The starting design was a nanobody of 123 residues, set against a mostly helical site on a coil-containing protein from an unclassified Caudoviricetes virus.

Target sequence: MELFAKAVKSGLTFATERGRITPQDLWNLPLTGNNGFNLKTVSRELLKAVKVTQEEDLVTETNSVDASNQLRLEVIKFIIADKKEEKEINEKTLENKQKREQLLKLKAKKQGEAMEELSVEEIDAQLAALNS

Starting nanobody: QVQLQESGGGLVQAGGSLRLTCALSERTESILRLGWFRQPPGKEREFVASLRILSGRTHYTDSVKGRFTISRDNAENTLYLQMNSLKTEDTAVYYCAAKDVNLIRGPGEYDYWGQGTQVTVSS

A model of the two together, with the target as the first chain:
């Protein structure tokens, strides 16, 4: 079962400064910006909460793990990774398109120079044919 | 480890159709993206289509747009490539591929690959 589907079926929610939100709401957040309402901020607060829970467990001999918070970390990591990769792919695609356009302009210039040379040679050939 | 196995290749006349299937062997919780590639005879492997797991967004190389459709069955853990209006230039070994969230590669690269299935389109 996909990680996102597992989170939805479990009724998982994420704490934010604007209240608790669903995995769908989380997925729609931008990576950064939006006046701090973003995946960077939400993930940072979740990591803090996980760290505090681990420190509180030092009082007991059991190494209890909050399964819900571990699932939250997996979900938000997956969403962040997906968005980052898509952003990187889009940025690379734009860079390649720009480079392609530059190379096509250079190619057209060189092809035009070659055609001008052929034009002179063609003219010379036609002139020669008139003398025959 | 995710293992991929393609099937559904074969010989088909131009204008015909084939449906390729890629079975994924294990849980795919960490897979961000699935894709189809092909290697024409004497050429390098090239991108055909991709599907992002979370959004469902698809991308296609220009030469197959409108003819090929990538899709997925979550319940059967299976990726499909429906190929319609096939042309002789579509002749190639077709590979499915998967991108894992936990492995770092360059943009658009894939971590797991199938063995390939031959598609031959005759005139």
């Amino acid at each position: 079962m996909e990680l996102f589907a597992k989170a939805v079926k479990s009724g998982l929610t994420f704490a934010t400064e604007r209240g608790r939100i669903t995995p769908q709401d989380l997925w729609n957040l931008p990576l950064t910006g939006n006046n701090g309402f973003n995946l960077k901020t939400v993930s940072r607060e979740l990591l803090k909460a996980v760290k505090v829970t681990q420190e509180e467990d030092l009082v007991t001999e059991t190494n209890s793990v909050d399964a819900s918070n571990q699932l939250r970390l997996e979900v938000i990591k997956f969403i962040i990774a997906d968005k980052k990769e898509e952003k990187e792919i889009n940025e690379k695609t734009l860079e390649n398109k720009q480079k392609r356009e530059q190379l096509l302009k250079l190619k057209a210039k060189k092809q035009g120079e070659a055609m001008e040379e052929l034009s002179v040679e063609e003219i010379d050939a036609q002139l020669a044919a008139l003398n025959s | 480890q995710v293992q991929l196995q393609e099937s559904g290749g074969g010989l088909v006349q131009a204008g015909g159709s084939l449906r390729l299937t890629c079975a994924l062997s294990e849980r795919t919780e960490s897979i961000l993206r699935l894709g189809w590639f092909r290697q024409p005879p004497g050429k390098e492997r090239e991108f055909v289509a991709s599907l992002r797991i979370l959004s469902g967004r698809t991308h296609y190389t220009d030469s197959v747009k409108g003819r090929f459709t990538i899709s997925r069955d979550n319940a059967e853990n299976t990726l499909y490539l429906q190929m319609n209006s096939l042309k002789t230039e579509d002749t190639a070994v077709y590979y499915c591929a998967a991108k894992d969230v936990n492995l770092i590669r360059g943009p658009g690269e894939y971590d797991y690959w199938g063995q390939g299935t031959q598609v031959t389109v005759s005139s």

Both chains are numbered sequentially, without an antibody numbering scheme. All structures were predicted, and every effect on binding was computed from them rather than measured.

The nanobody lay across a hydrophobic patch and an adjoining acidic stretch. Its L54, in CDR2, rested on target F4, W27, F78 and D82, while L32 in CDR1 and V101 in CDR3 covered target F78 and A81. Binder R33 formed a salt bridge with target E85, R52 with D82 and E85, and R57 with E86. At the edges, binder I53 and framework R72 met target E2, and P107 lay against target E88 and I89. All mutations below were in the binder.

## Trial 1

I31T, L54Y and R57K together were predicted to be severely damaging to the starting design. Binder I31 had grazed target F78, L54 had filled the aromatic patch, and R57 had paired with target E86. The variant could not be placed reliably, so its contacts offered no explanation.

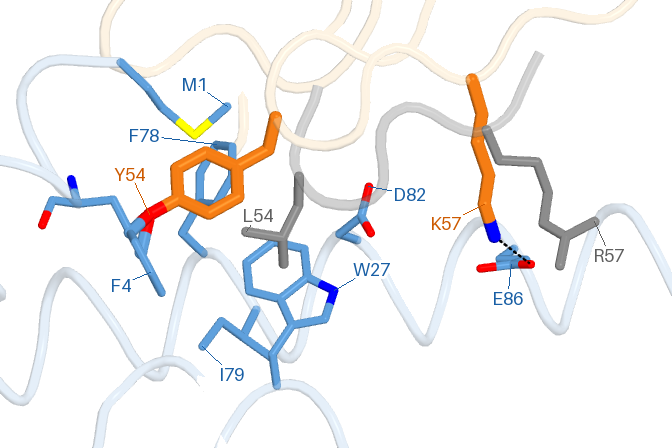
L54Y and R57K near target F4, W27, F78 and E86, with old side chains gray, new ones orange and target residues blue. The close-ups each come from a single predicted structure, whose polar contacts are dashed; the text follows the consensus of the predictions, so the two can differ.

## Trial 2

With S30E, L32V and G108A, computed binding fell far below that of the start. Binder S30 and G108 had made only glancing contacts, whereas L32 had covered target F78, A81 and D82. No dependable pose emerged. A shorter side chain there, or added negative charge near an acidic surface, may have been responsible.

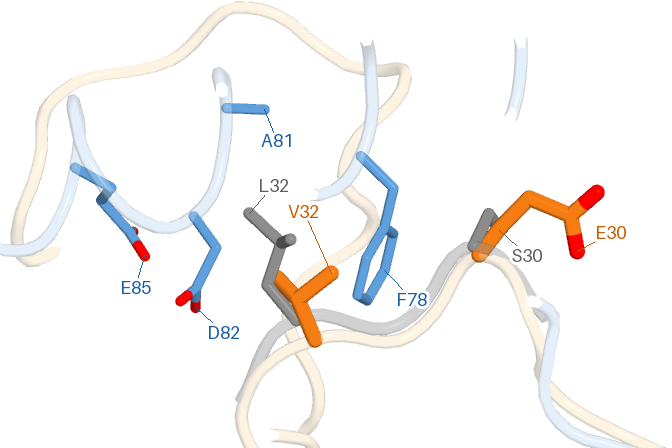
L32V and S30E laid onto the earlier pose, with target F78, A81, D82 and E85.

## Trial 3

The combination of L32N, I53F and K99R was predicted to be very harmful. It put a polar amide in place of the leucine on target F78 and A81, and enlarged side chains beside target E2 and E85. Lost hydrophobic contact was a plausible cause, though the binding position was too uncertain to confirm it.

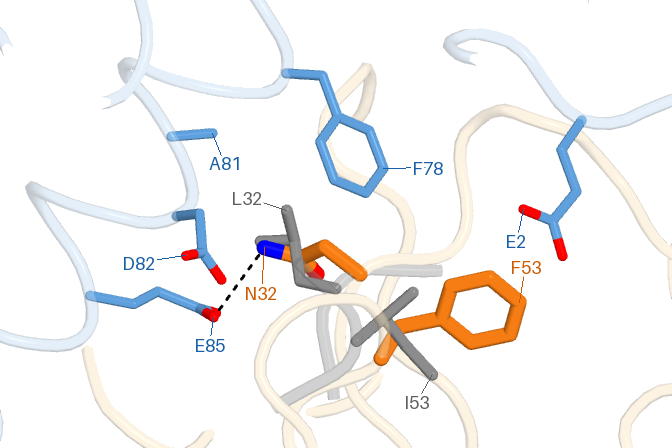
L32N and I53F with target E2, F78, A81, D82 and E85.

## Trial 4

S30N, I31T and R33T, all in CDR1, were predicted to be helpful, and this variant became the best design so far. Binder N30 and T31 still only brushed target F78. T33 gave up the arginine's salt bridge to target E85, while binder R52 traded its own bridge to E85 for one to E86.

Binder R72 also lost target E2, V101 left target A81, and E29 came near the like-charged E2, so the contacts did not readily explain the gain. Threonine may have relieved crowding of positive side chains, but no mutation was tested alone.

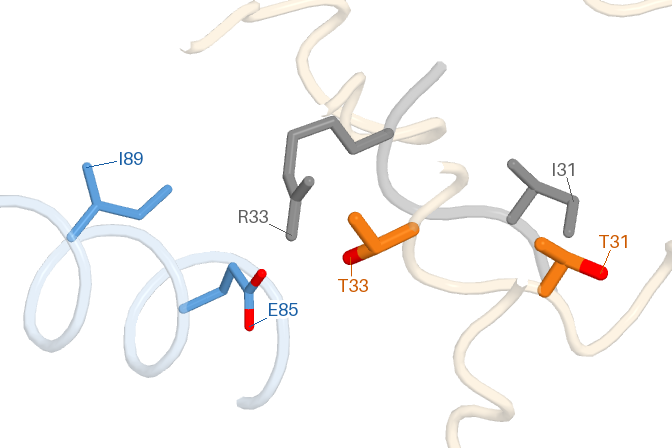
R33T and I31T with target E85 and I89.

## Trial 5

Adding E29F, R57K and K99R sent computed binding sharply down. The first removed a negative charge near target E2, and the others kept the positive charges that had paired with target E86 and E85. The chemistry looked reasonable, and with no credible pose the loss remained unexplained.

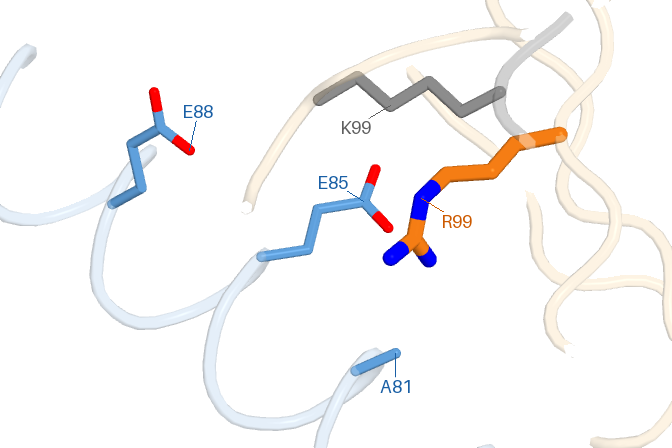
K99R with target A81, E85 and E88.

## Trial 6

L32I alone was predicted to be harmful. In the best design so far, leucine lay against target A81 and D82, whereas isoleucine touched F78 and A81. The two are equal in size and similarly hydrophobic, which suggested that shape mattered: branching next to the backbone may have fitted this helix face less well.

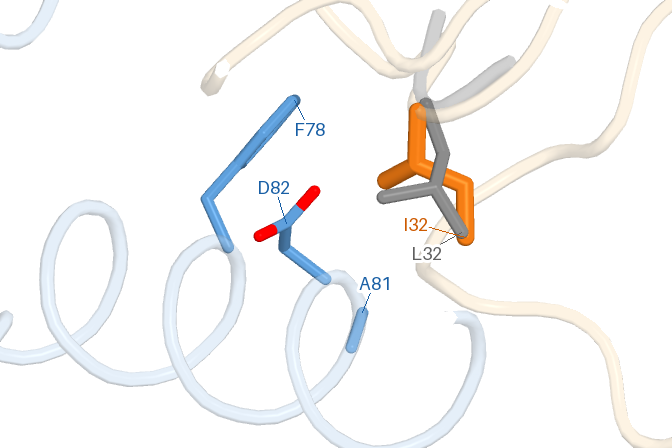
L32I with target F78, A81 and D82.

## Trial 7

Computed binding went down with R52H, L54Q and N102W. Histidine touched target E85 but lacked the arginine's salt bridges to D82 and E86. Glutamine hydrogen-bonded to the backbone of target F78, leaving W27 and I79 uncovered. In a changed pose, tryptophan replaced a hydrogen bond to target K77 with packing around L47, L73, I76 and I80. That new surface apparently did not repay the losses.

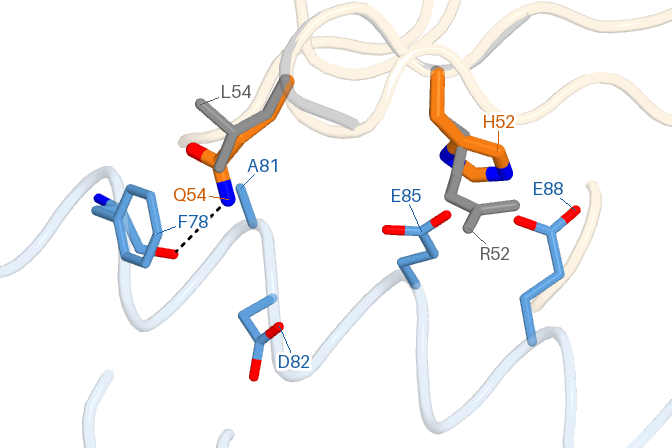
L54Q and R52H, with the old binder laid onto the new pose, near target F78, D82 and E85.

## Trial 8

The single mutation G108Y was predicted to be advantageous and was carried forward. Glycine in CDR3 had grazed target E88, and tyrosine reached lightly to I89 and K92. More changed elsewhere: binder R52 packed against target D82 and regained its bridge to E85, S55 made a backbone hydrogen bond with D82, and E29 no longer lay near target E2. The ring may therefore have acted mainly by adjusting how the nanobody sat.

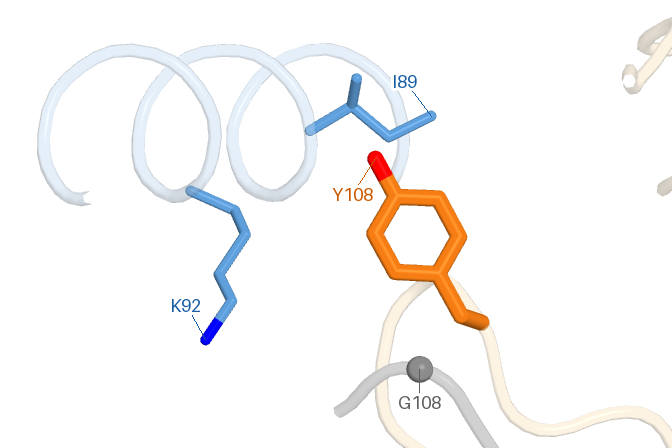
G108Y with target I89 and K92.

## Trial 9

L54Y, R57K and K99R were predicted to be harmless but brought no gain, and were not kept. Tyrosine held target F4 and F78, exchanging W27 and I79 for E2 and L3. Lysine preserved the bridge to target E86, and arginine bridged E88 as well as E85. Binder N74 gained a hydrogen bond to target E2 as S55 lost its bond to D82. All three mutations had appeared in heavily penalized variants, so their effects seemed to depend on context.

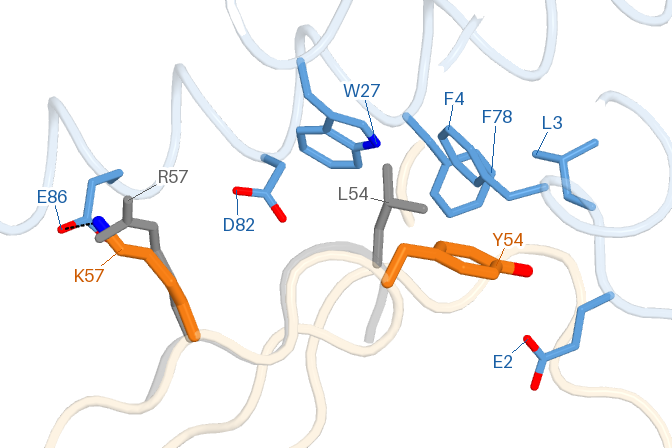
L54Y and R57K with target E2, L3, F4, W27, F78, D82 and E86.

## Trial 10

On its own, P107H lowered computed binding. Proline had lightly touched target E88 and I89, while histidine packed against E88 only. Across the interface, binder R52 lost its packing on target D82 and its bridge to E85, and S55 lost its hydrogen bond. A change at the CDR3 edge thus appeared able to unsettle CDR2.

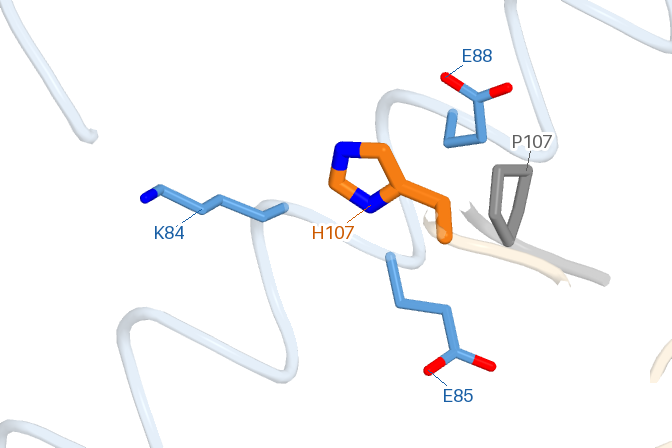
P107H, with the old binder laid onto the new pose, near target K84, E85 and E88.

## Trial 11

L32Y, R52A and R57Y were predicted to do great damage. They removed the two arginines that had paired with target D82, E85 and E86, and put a bulky ring where leucine had met A81. Either change could explain why no convincing pose was found.

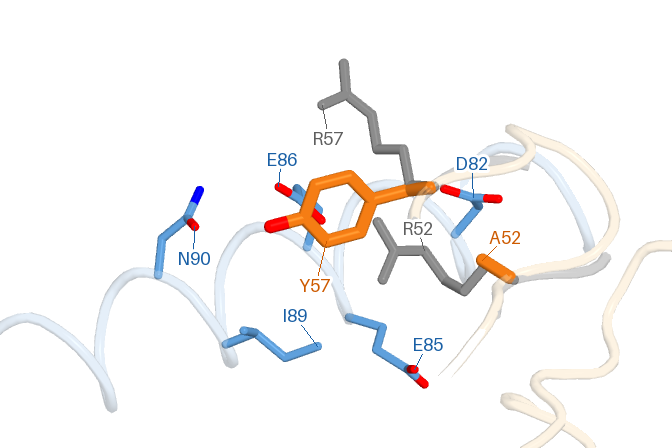
R52A and R57Y laid onto the earlier pose, with target D82, E85, E86, I89 and N90.

## Trial 12

Computed binding dropped steeply with L32V, R52P and P107R, and the variant's position was unresolved. Valine shortened the side chain facing target A81, and arginine replaced the proline near E88. Proline at 52 could not keep the salt bridges to the acidic stretch and may also have distorted CDR2.

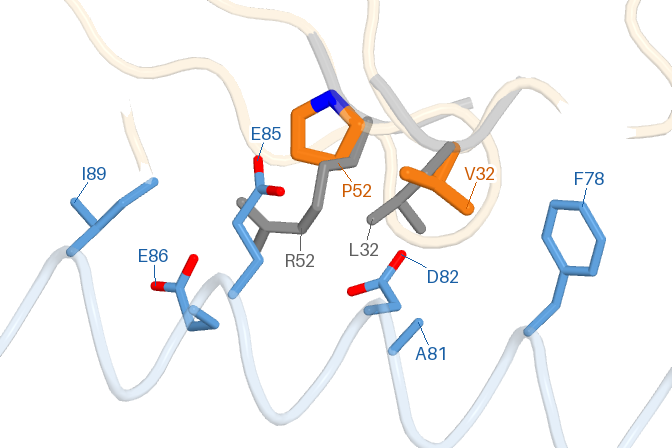
R52P and L32V laid onto the earlier pose, with target F78, A81, D82, E85 and E86.

## Trial 13

R52M, R105K and P107L were predicted to be tolerated, leaving the best design so far unchanged. Methionine lost the salt bridges but still lay along target E85 and E86. Lysine lost a faint contact with target E88, while leucine packed against E85, E88 and I89. The charge at 52 was thus dispensable in this setting, perhaps because a long side chain preserved packing and L107 added more.

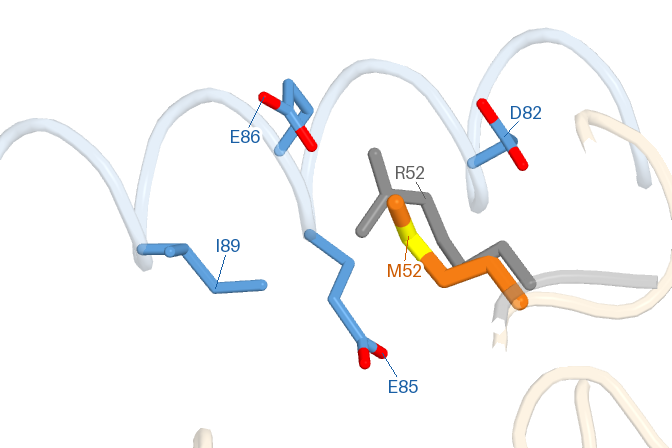
R52M with target D82, E85, E86 and I89.

## Trial 14

T31I, T33Y and R52V proved highly damaging in the prediction. The first restored the original residue near target F78. Binder T33, which now hydrogen-bonded to target E85, became much bulkier, and valine lacked both the reach and the charge of R52. These changes probably spoiled the fit around E85, although no trustworthy pose was available to show it.

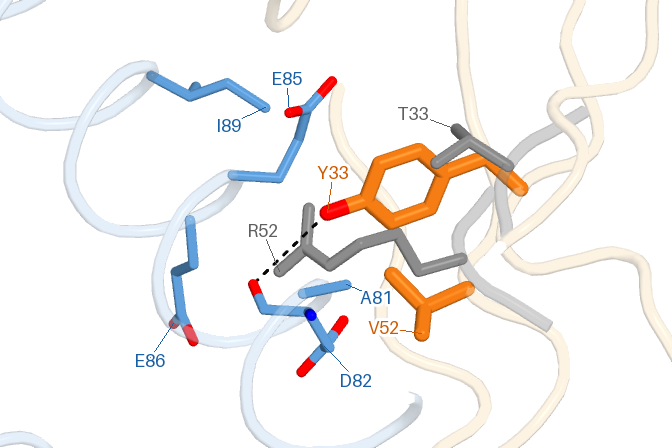
R52V and T33Y with target A81, D82, E85, E86 and I89.

## Trial 15

Together, L32V, L54I and R105K reduced computed binding greatly. Valine shifted from target A81 and D82 to F78 and A81, as isoleucine had done. I54 kept target F4 and W27 and touched D82, but lost F78 and I79, and K105 made no lasting contact. Binder R52 also lost its bridge to target E85, and H59 its hydrogen bond to E86. Branching near the backbone at 32 and 54 may have displaced the whole face.

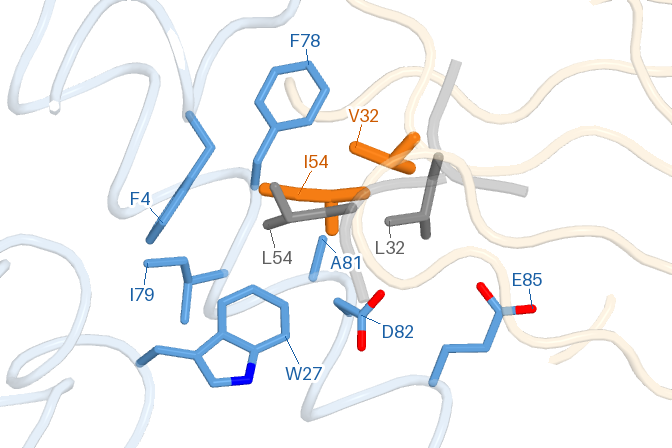
L54I and L32V with target F4, W27, F78, I79, A81 and D82.

## Trial 16

The set L54Y, R105K and P107H was predicted to be harmful. Tyrosine covered target F4 and W27 but missed F78, and lysine drifted from E88. Histidine packed on target E88 and I89, with a backbone hydrogen bond to E88, and binder D62 bridged to target R100. Binder R52 again lost its bridge to E85, as with P107H alone, making histidine a likely contributor.

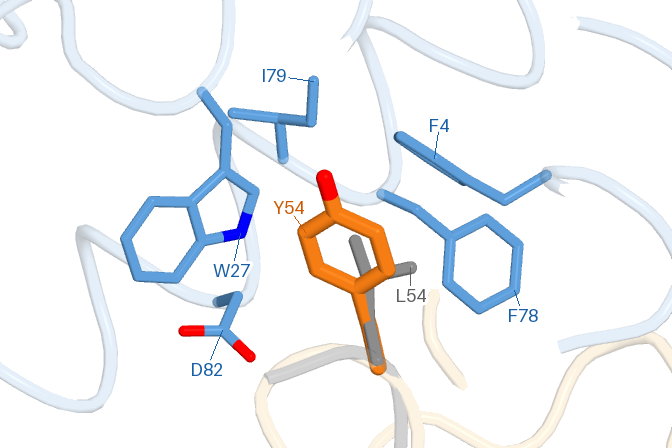
L54Y with target F4, W27, F78, I79 and D82.

## Trial 17

A large fall in computed binding followed T33N, R52F and R57V. The threonine bonded to target E85 was replaced, and both arginines facing the acidic stretch became hydrophobic. The pose was indeterminate, but as in trial 11, removing both charges may have left the target's carboxylates short of partners.

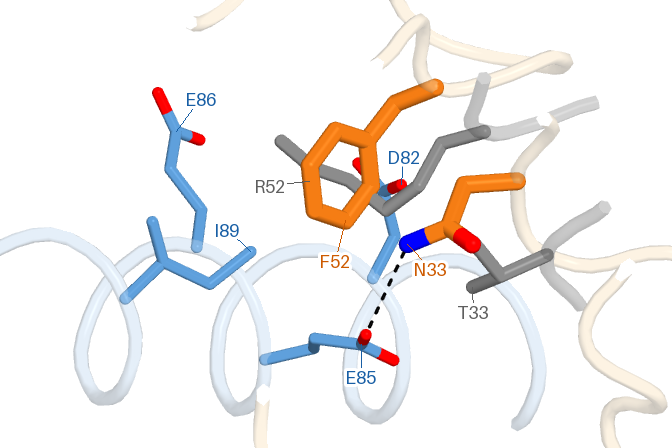
R52F and T33N with target D82, E85, E86 and I89.

## Trial 18

L54Y, K99R and L103S were predicted to be helpful and were retained. Tyrosine now covered target F4, W27 and F78 together, and reached E2 in place of I79. Arginine kept the salt bridge to target E85, and neither residue at 103 made steady contact. Binder L32 gained packing on target E85, and P107 on I89 and K92, although S55 lost its backbone bond to D82.

Unlike trial 9, this variant kept R57 and carried S103. Either difference might have let the tyrosine sit better, and no single mutation could be credited.

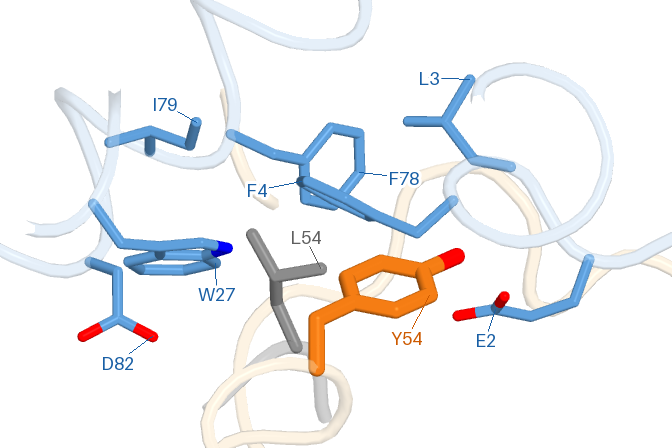
L54Y with target E2, L3, F4, W27, F78, I79 and D82.

## What the predictions favored

The design from trial 18 was the best overall, with a confidently modelled interface and far better computed binding than the start. It carried S30N, I31T, R33T, L54Y, K99R, L103S and G108Y.

Final nanobody: QVQLQESGGGLVQAGGSLRLTCALSERTENTLTLGWFRQPPGKEREFVASLRIYSGRTHYTDSVKGRFTISRDNAENTLYLQMNSLKTEDTAVYYCAARDVNSIRGPYEYDYWGQGTQVTVSS

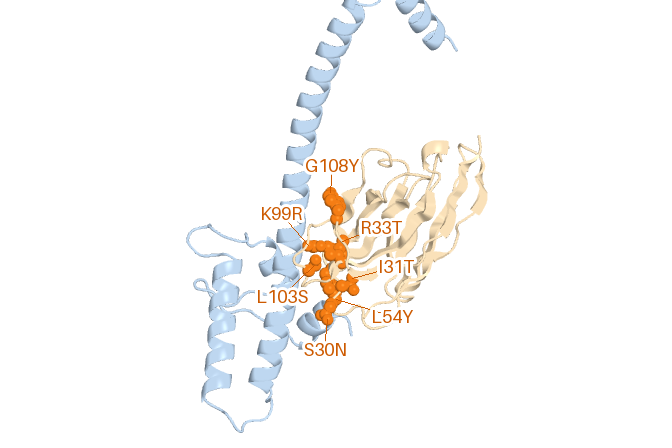
The final complex, with the target pale blue, the binder pale orange and side chains that differ from the start as orange spheres.

On the hydrophobic patch, the predictions favored leucine or tyrosine at binder 54, ideally spanning target F4, W27 and F78, with V101 alongside. Binder 32 was best left as leucine against target A81. The acidic stretch of target D82, E85 and E86 favored a long side chain at binder 52, preferably arginine, with a positive residue at 99 and a small hydrogen-bonding threonine at 33. Binder S55 and H59 supplied further hydrogen bonds. At the edge formed by target E88, I89 and K92, proline or possibly leucine suited binder 107, and tyrosine suited 108.

The predictions disfavored isoleucine or valine at binder 32 and histidine at 107. Variants with short or ring-shaped side chains at 52 also fared poorly, especially when R57 was lost too, although those changes were never tested alone.